Antibody Fv variants against spore-associated protein A

A site built largely from β-strands poses an awkward chemical problem: a binder has to cover exposed nonpolar side chains while satisfying the polar and charged groups between them. The site on spore-associated protein A from Jiangellaceae presented such a mixture, spread over strands and adjoining loops. The structures and binding effects described here were computed, not measured, and are best read as plausible estimates.

Target sequence: MAAAAGPCGSSYRHIGHYPIGSSPVLGYMDVYWSGTTKRNCMVVNHSSATYGIKLYTEASIWPYGWSPPSCPSSVGCDGGMYSYYAGPVYTPAGVDMSNRCLNLKGVVDWTTATRTRVHCG

Starting Fv: VH: EVQLVESGGGLVQPGGSLRLSCAASGFTFSDFPMNWVRQAPGKGLEWVGQIRGKFPGGTTHYAESVKGRFTISRDDSKNSLYLQMNSLKTEDTAVYYCARLPPSEIYGQYWGQGTTVTVSS VL: DIVMTQTPLSLSVTPGQPASISCKSSQSELETNGAIFVNWVLQKPGQSPQRLIYEISNRDSGVPDRFSGSGSGTDFTLKISRVEAEDVGVYYCMQYSDIPTFGQGTKLEIK

Predicted starting complex, target first:
């Protein structure tokens, strides 16, 4: 019997919650951190306004100063026509994010939110 | 294959009106925002406006140069995009392109072949 | 709105030589509270525009590897390592957020 893990895995804790769109908010970028893997993770969740509606949904996460990840060929980007969420997506394995900043991109219904130089350590 | 075919261009006098159409095929039209982009003779590309798809349905955005004079609409049952142009000016003379311009590698960017509008006395 | 400014506006290149086109945004990541995603679009003579590069540096399907994109902040660049005759046309940088905006275009010719 296994306990349910969070969206990114059992070692990840929630560290950020950012809206996508306004009036209404269409979704959220939910950001996680693991001191074990030294990686960040993100899920883009539909809001209550968009829950269960199939809409273009995308989550992208990468270290500040790097190029954005390729979709869908990278663990750092997930996108498609989804009803509930995109992700989880992760910063690159073997890159220690402890003292690095993040860039984030979240999309719901072709509405984009980005955050740059966040969670710097 | 994705196809976008514009029609309805022609010669019109200043102050006149004209309605452009774009027939779409090869993709789920209602899933995508659609754009009009124009190109004056010998000039670069100028975005004209956009209409959103499913959610929230029918929301439009316009370049400042056409706001109040042009109206974008769509009929998802006919896979068709429209541009109603009123109070036309000589500077509206251009080739008008229907375009699907998603920012993502997952969904390609497609342009029609254009329809020519000439506003001349 | 974000204004995209291209330089040069015209470029004449001997076949086989490199070419470089710059694009500068009017707003930085600090002003937009996020990254600026730049596409590069080519309009060949007599044709509709076609995307070459999306999200700064990713080549679209079928685009030769002699094309590369780079940049960050407000400064973005398209490079062609060896120009061929089929590369003639007008190159536009294009930013995308809720609405797209285009640079003025750079006309590439073979001399």

Numbering is sequential along each chain and follows no antibody scheme. Binder residues are marked VH or VL, and all others belong to the target. Each design was made from the current lead, initially the starting Fv, and compared with it.

1. VH Y107L and VL F37V replaced two aromatic residues. VH Tyr107 had rested against Tyr56 and Trp110, and VL Phe37 against Trp62, Pro68, Lys105 and Thr114. The computed call was far worse. The variant could not be placed reliably on the target. Smaller aliphatic side chains probably covered less of these aromatic patches, although the two effects could not be separated.

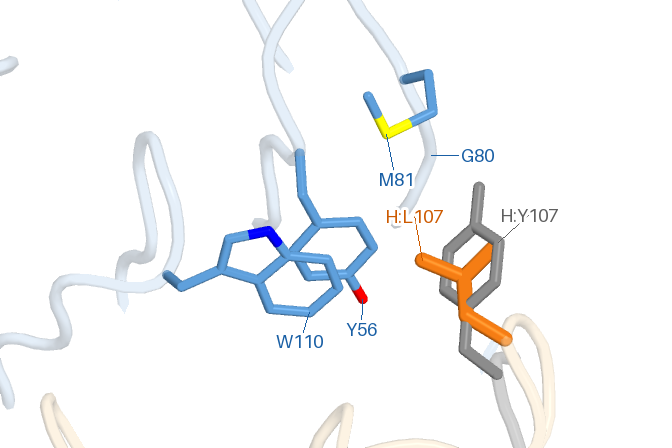
VH Y107L beside target Tyr56, Met81 and Trp110, with the old side chain gray, the new one orange and target residues blue. Dashes in these pictures mark polar contacts in a single prediction; the description keeps to bonds found in a majority of the models.

2. VH F55R was paired with VL G34H. VH Phe55 had packed against Pro24, Leu26 and Thr50, while VL Gly34 had grazed Thr114, Arg115 and Thr116. This variant lost predicted affinity. Its binding position was uncertain, so a charge on a mostly nonpolar patch and crowding by the histidine remained only possible explanations.

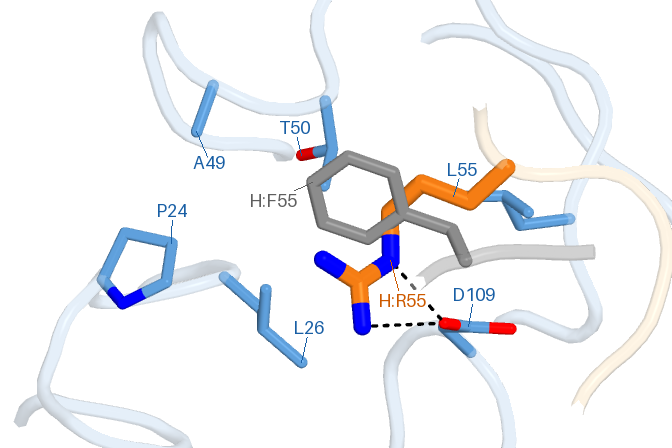
VH F55R with target Pro24, Leu26, Thr50 and Asp109.

3. VH D31Y/P33W/F55N altered two loops. VH Asp31 had touched Met81 and made a backbone hydrogen bond to Trp110, VH Pro33 had lain against Trp110, and VH Phe55 had covered the Leu26 patch. With these mutations, modelled binding came out far weaker than for the current lead. No dependable complex emerged. Added bulk near Trp110 and the loss of the phenyl ring were both plausible causes.

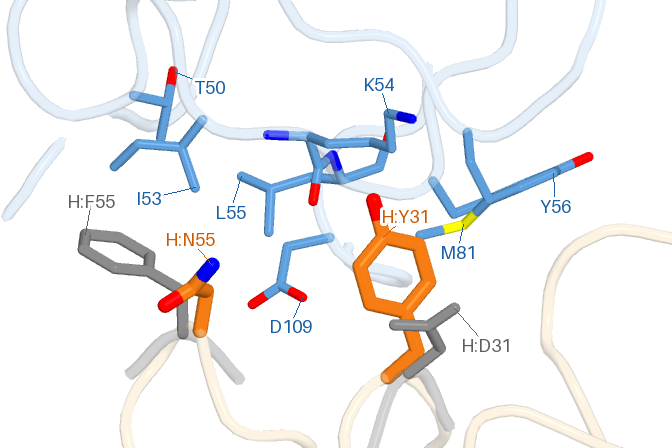
VH F55N and D31Y, laid onto the earlier design's pose, with target Thr50, Leu55, Met81 and Asp109.

4. VH F32V shortened a side chain that had contacted Trp110, and VL N33D put a charge on one that had brushed Thr114 and Arg115. The predicted call was no real difference, and the lead was kept. VH Val32 still reached Trp110, and VL Asp33 lightly touched Arg115. VH Asp31 lost its hydrogen bond, but VH Arg52 gained a salt bridge to Asp109, VH Pro33 met Asp109, and VH Phe55 met Ala49. These shifts may have offset one another.

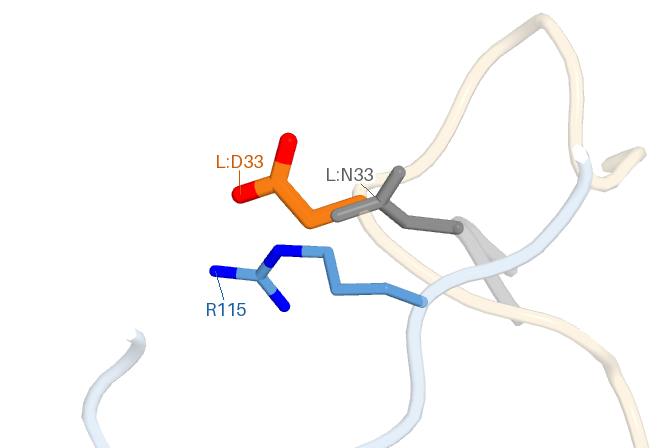
VL N33D beside target Arg115.

5. VH P56K changed a CDR-H2 proline that had only skimmed Asp109. The variant suffered a large loss of predicted affinity. It had no well-defined placement, despite offering a positive charge near an aspartate. The slight original contact did not explain the loss; the proline may have mattered by restraining the loop.

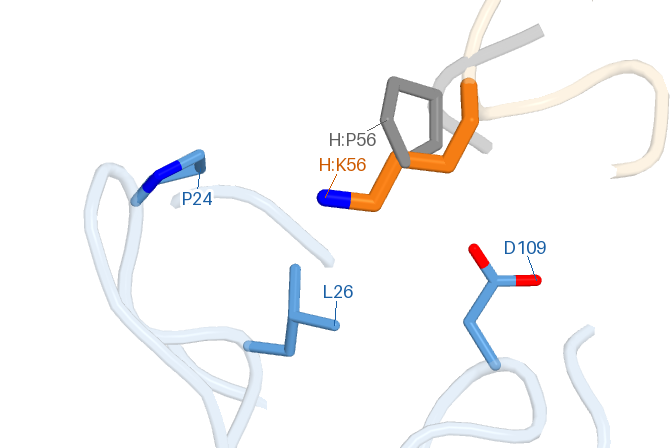
VH P56K with target Pro24, Leu26 and Asp109.

6. VH F55K removed the ring from Pro24, Leu26 and Thr50, and VL N33D again altered the light contact with Thr114 and Arg115. With this pair, computed binding came out about equal to that of the current lead, which stayed in place. VH Lys55 just reached Asp109, VL Asp33 settled against Arg115, and VL Ser57 gained a hydrogen bond to Ser67. The ring was dispensable here, perhaps because polar contacts compensated.

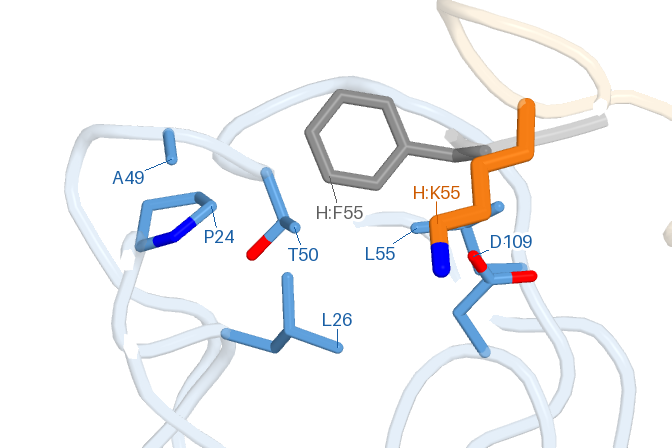
VH F55K with target Pro24, Leu26, Thr50 and Asp109.

7. VH P33V replaced the CDR-H1 proline that had lain against Trp110. The modelled call was far worse. No trustworthy contacts could be assigned. Valine is similar in size and also nonpolar, which suggested that the proline ring mattered, either for its fit against the indole or for its hold on the backbone.

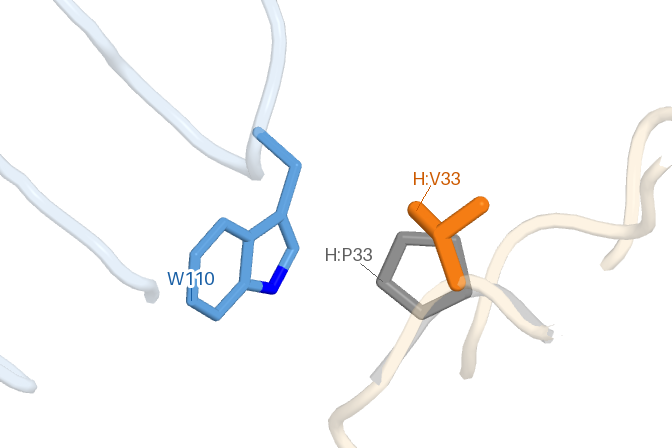
VH P33V, laid onto the earlier design's pose, beside target Trp110.

8. VH F32I exchanged another partner of Trp110 for a branched aliphatic residue. This variant was predicted to lose much of its affinity. Its position on the target was unresolved. Loss of aromaticity was an insufficient explanation, since valine had been tolerated in design 4. Isoleucine's shape may have fitted poorly, or VL N33D may have compensated in the earlier design.

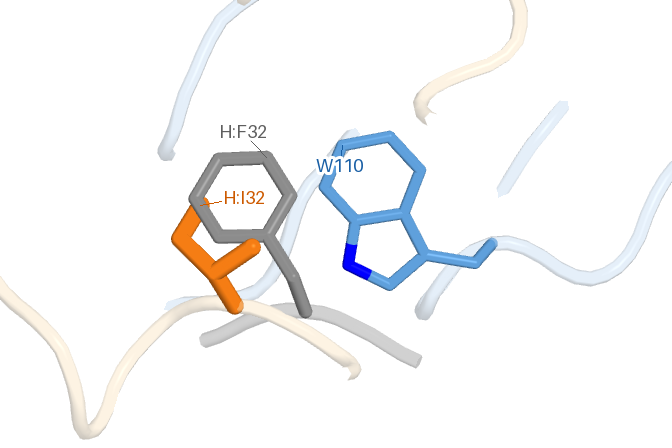
VH F32I beside target Trp110.

9. VL G34T added a side chain where glycine had grazed Thr114, Arg115 and Thr116. With it, predicted binding came out stronger, and this design became the current lead. VL Thr34 made only glancing contact with Thr114 and Thr116, so the contacts did not explain the gain. Threonine may have stiffened CDR-L1 alongside the target strand.

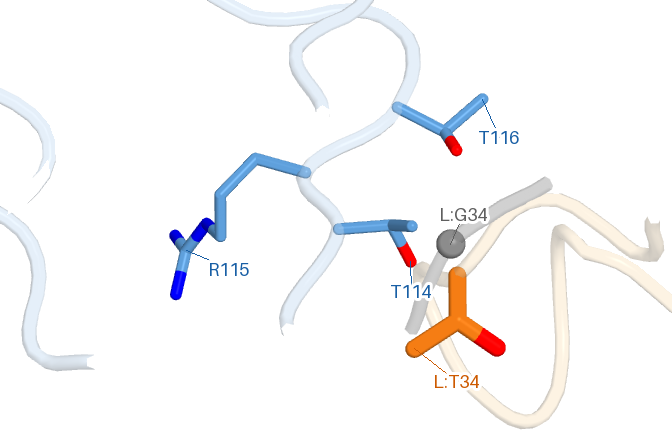
VL G34T with target Thr114, Arg115 and Thr116.

10. VH S104T was combined with VL E29R/F37Y. VH Ser104 had hydrogen-bonded to Tyr56, VL Glu29 had hydrogen-bonded to Tyr64 and touched Thr116, and VL Phe37 had contacted Trp62, Pro68, Lys105 and Thr114. The computed call was worse. VH Thr104 met Tyr56 without the hydrogen bond, VL Arg29 found no lasting partner, and VL Tyr37 kept only Lys105 and Thr114. Any of these losses could have contributed.

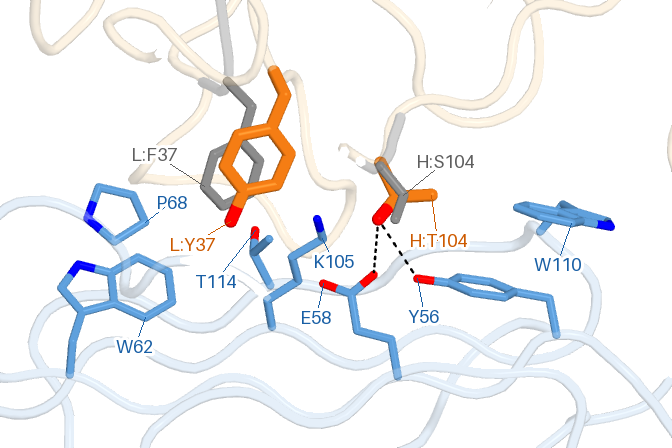
VL F37Y and VH S104T with target Tyr56, Trp62, Pro68, Lys105 and Thr114.

11. VH F32Y/F55W/E105D enlarged two aromatics and shortened an acid. In the current lead, VH Phe32 had touched Trp110, VH Phe55 had lain against Thr50, Ile53, Leu55 and Asp109, and VH Glu105 had brushed Cys71. The variant's predicted affinity fell sharply. No convincing binding arrangement appeared. Each mutation preserved its chemical class, so size or shape probably mattered at one or more positions.

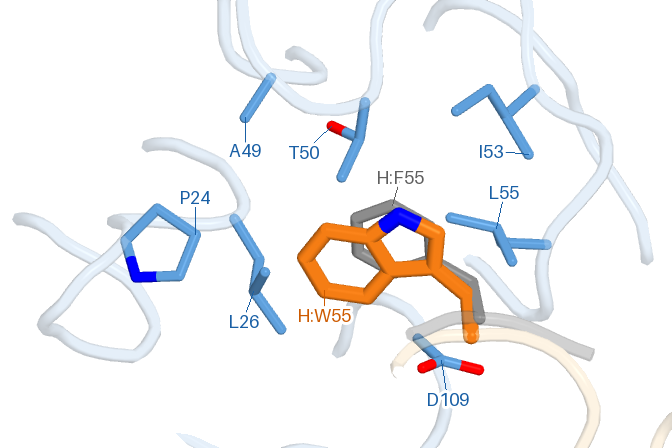
VH F55W with target Thr50, Ile53, Leu55 and Asp109.

12. VH F55Y/E105K came with the reversion VL T34G. VH Phe55 had occupied the patch around Thr50, VH Glu105 had brushed Cys71, and VL Thr34 had skimmed Thr114 and Thr116. With these mutations, expected binding came out weaker than for the current lead. VH Tyr55 kept most of the packing and hydrogen-bonded to the Ala49 backbone. VH Lys105 lay against Glu58, Cys71 and Cys77, hydrogen-bonding through its backbone to Glu58 and through its side chain to the Pro69 backbone. However, VL Glu29 and VL Asn58 lost their hydrogen bonds to Tyr64 and Ser70, and VL Ile56 left Pro68. A looser VL, possibly owing to the restored glycine, may have outweighed the new VH contacts.

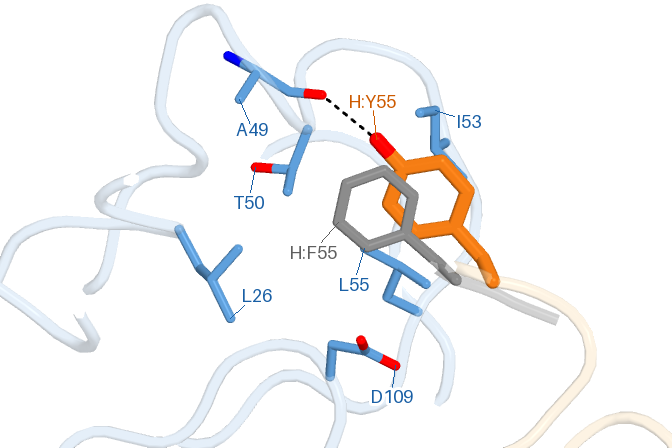
VH F55Y with target Ala49, Thr50, Ile53 and Leu55.

13. VH P102K was paired with VL A35I. VH Pro102 had rested on Trp110, and VL Ala35 had made backbone hydrogen bonds to Thr114 and Thr116. The predicted call was better, and both mutations joined VL G34T in the current lead. VH Lys102 still packed against Trp110 and also hydrogen-bonded to its backbone. VL Ile35 kept the bond to Thr114 and spread over Trp62, Asn103, Thr114 and Thr116. VH Arg52 gained a salt bridge to Asp109, while VH Ser104 met Trp110 and VH Pro103 left it. Fuller packing and added polar bonds could each have helped.

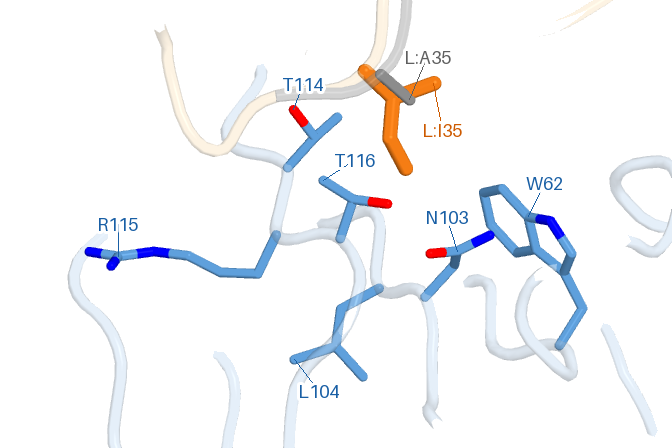
VL A35I with target Trp62, Asn103, Thr114 and Thr116.

14. VH E105H was combined with VL L30H/F37L. VH Glu105 had contacted Cys71, VL Leu30 had grazed Arg117, and VL Phe37 had covered Trp62, Pro68, Lys105 and Thr114. This variant gained predicted affinity and became the current lead. VH His105 hydrogen-bonded to Glu58 and Ser60, made a backbone bond to Tyr56, and nestled against Glu58, Cys71 and Cys77. VL His30 packed against Arg117 and VH Ser104 against Tyr56, while VL Leu37 retained only Lys105. Replacing an acid near Glu58 with a hydrogen-bond donor was a likely benefit, though no design isolated it.

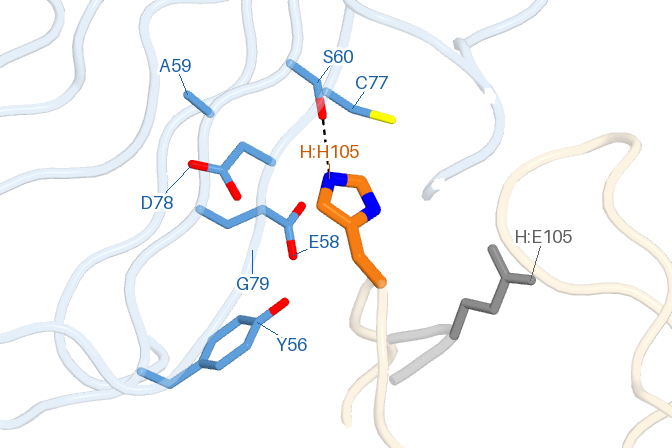
VH E105H with target Tyr56, Glu58, Ser60 and Cys77.

15. VH I106V and VL S97P changed two marginal contacts: VH Ile106 had skimmed Tyr56, Gly79 and Gly80, and VL Ser97 had just reached Thr112. With this pair, modelled binding came out weaker than for the current lead. VH Val106 sat more closely against Tyr56 and Gly79, and VL Pro97 still grazed Thr112, but VH Lys102 lost a hydrogen bond to Thr112. That loss, or strain from the proline, may have been responsible.

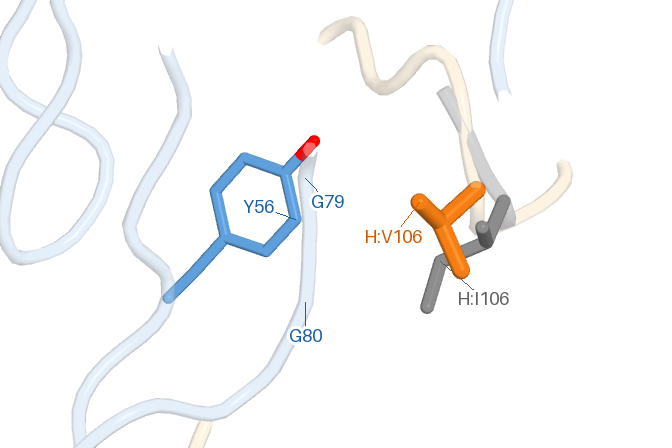
VH I106V with target Tyr56, Gly79 and Gly80.

Design 14 was the best overall, carrying VH P102K/E105H and VL L30H/G34T/A35I/F37L. It was predicted to bind far better than the starting Fv, and its interface was modelled with confidence.

Final Fv: VH: EVQLVESGGGLVQPGGSLRLSCAASGFTFSDFPMNWVRQAPGKGLEWVGQIRGKFPGGTTHYAESVKGRFTISRDDSKNSLYLQMNSLKTEDTAVYYCARLKPSHIYGQYWGQGTTVTVSS VL: DIVMTQTPLSLSVTPGQPASISCKSSQSEHETNTIILVNWVLQKPGQSPQRLIYEISNRDSGVPDRFSGSGSGTDFTLKISRVEAEDVGVYYCMQYSDIPTFGQGTKLEIK

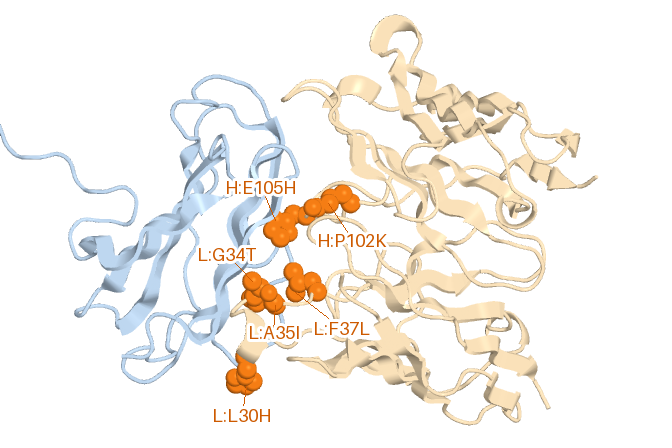
The whole final complex, with the target pale blue, the binder pale orange and side chains that differ from the start as orange spheres.

On the VH side, the predictions favored surrounding target Trp110 with VH Phe32, VH Pro33 and VH Tyr107, with the tyrosine also covering Tyr56. The best design added a long hydrogen-bond donor, VH Lys102, that reached the Trp110 backbone and Thr112. It met the target's acids with complementary groups: VH Arg52 at Asp109 and VH His105 at Glu58. VH Phe55 covered the Leu26 patch, although lysine was tolerated there alongside VL N33D.

On the VL side, the predictions favored holding CDR-L1 along the strand from Thr114 to Arg117, with threonine in place of glycine at VL 34, a larger nonpolar residue at VL 35 and histidine at VL 30. Leucine sufficed at VL 37 in that setting, VL Glu29 supplied a hydrogen bond, and VL Glu55 paired with Lys105. Of the retained mutations, only VL G34T was tested alone.

The predictions most clearly disfavored VH P33V, VH P56K and VH F32I. Combinations that shrank VH Tyr107 and VL Phe37 together, or put larger aromatics into CDR-H1, also fared badly. Loop prolines appeared worth preserving even where their contact was slight, and extra local contacts gave no predicted benefit in designs that loosened the VL side.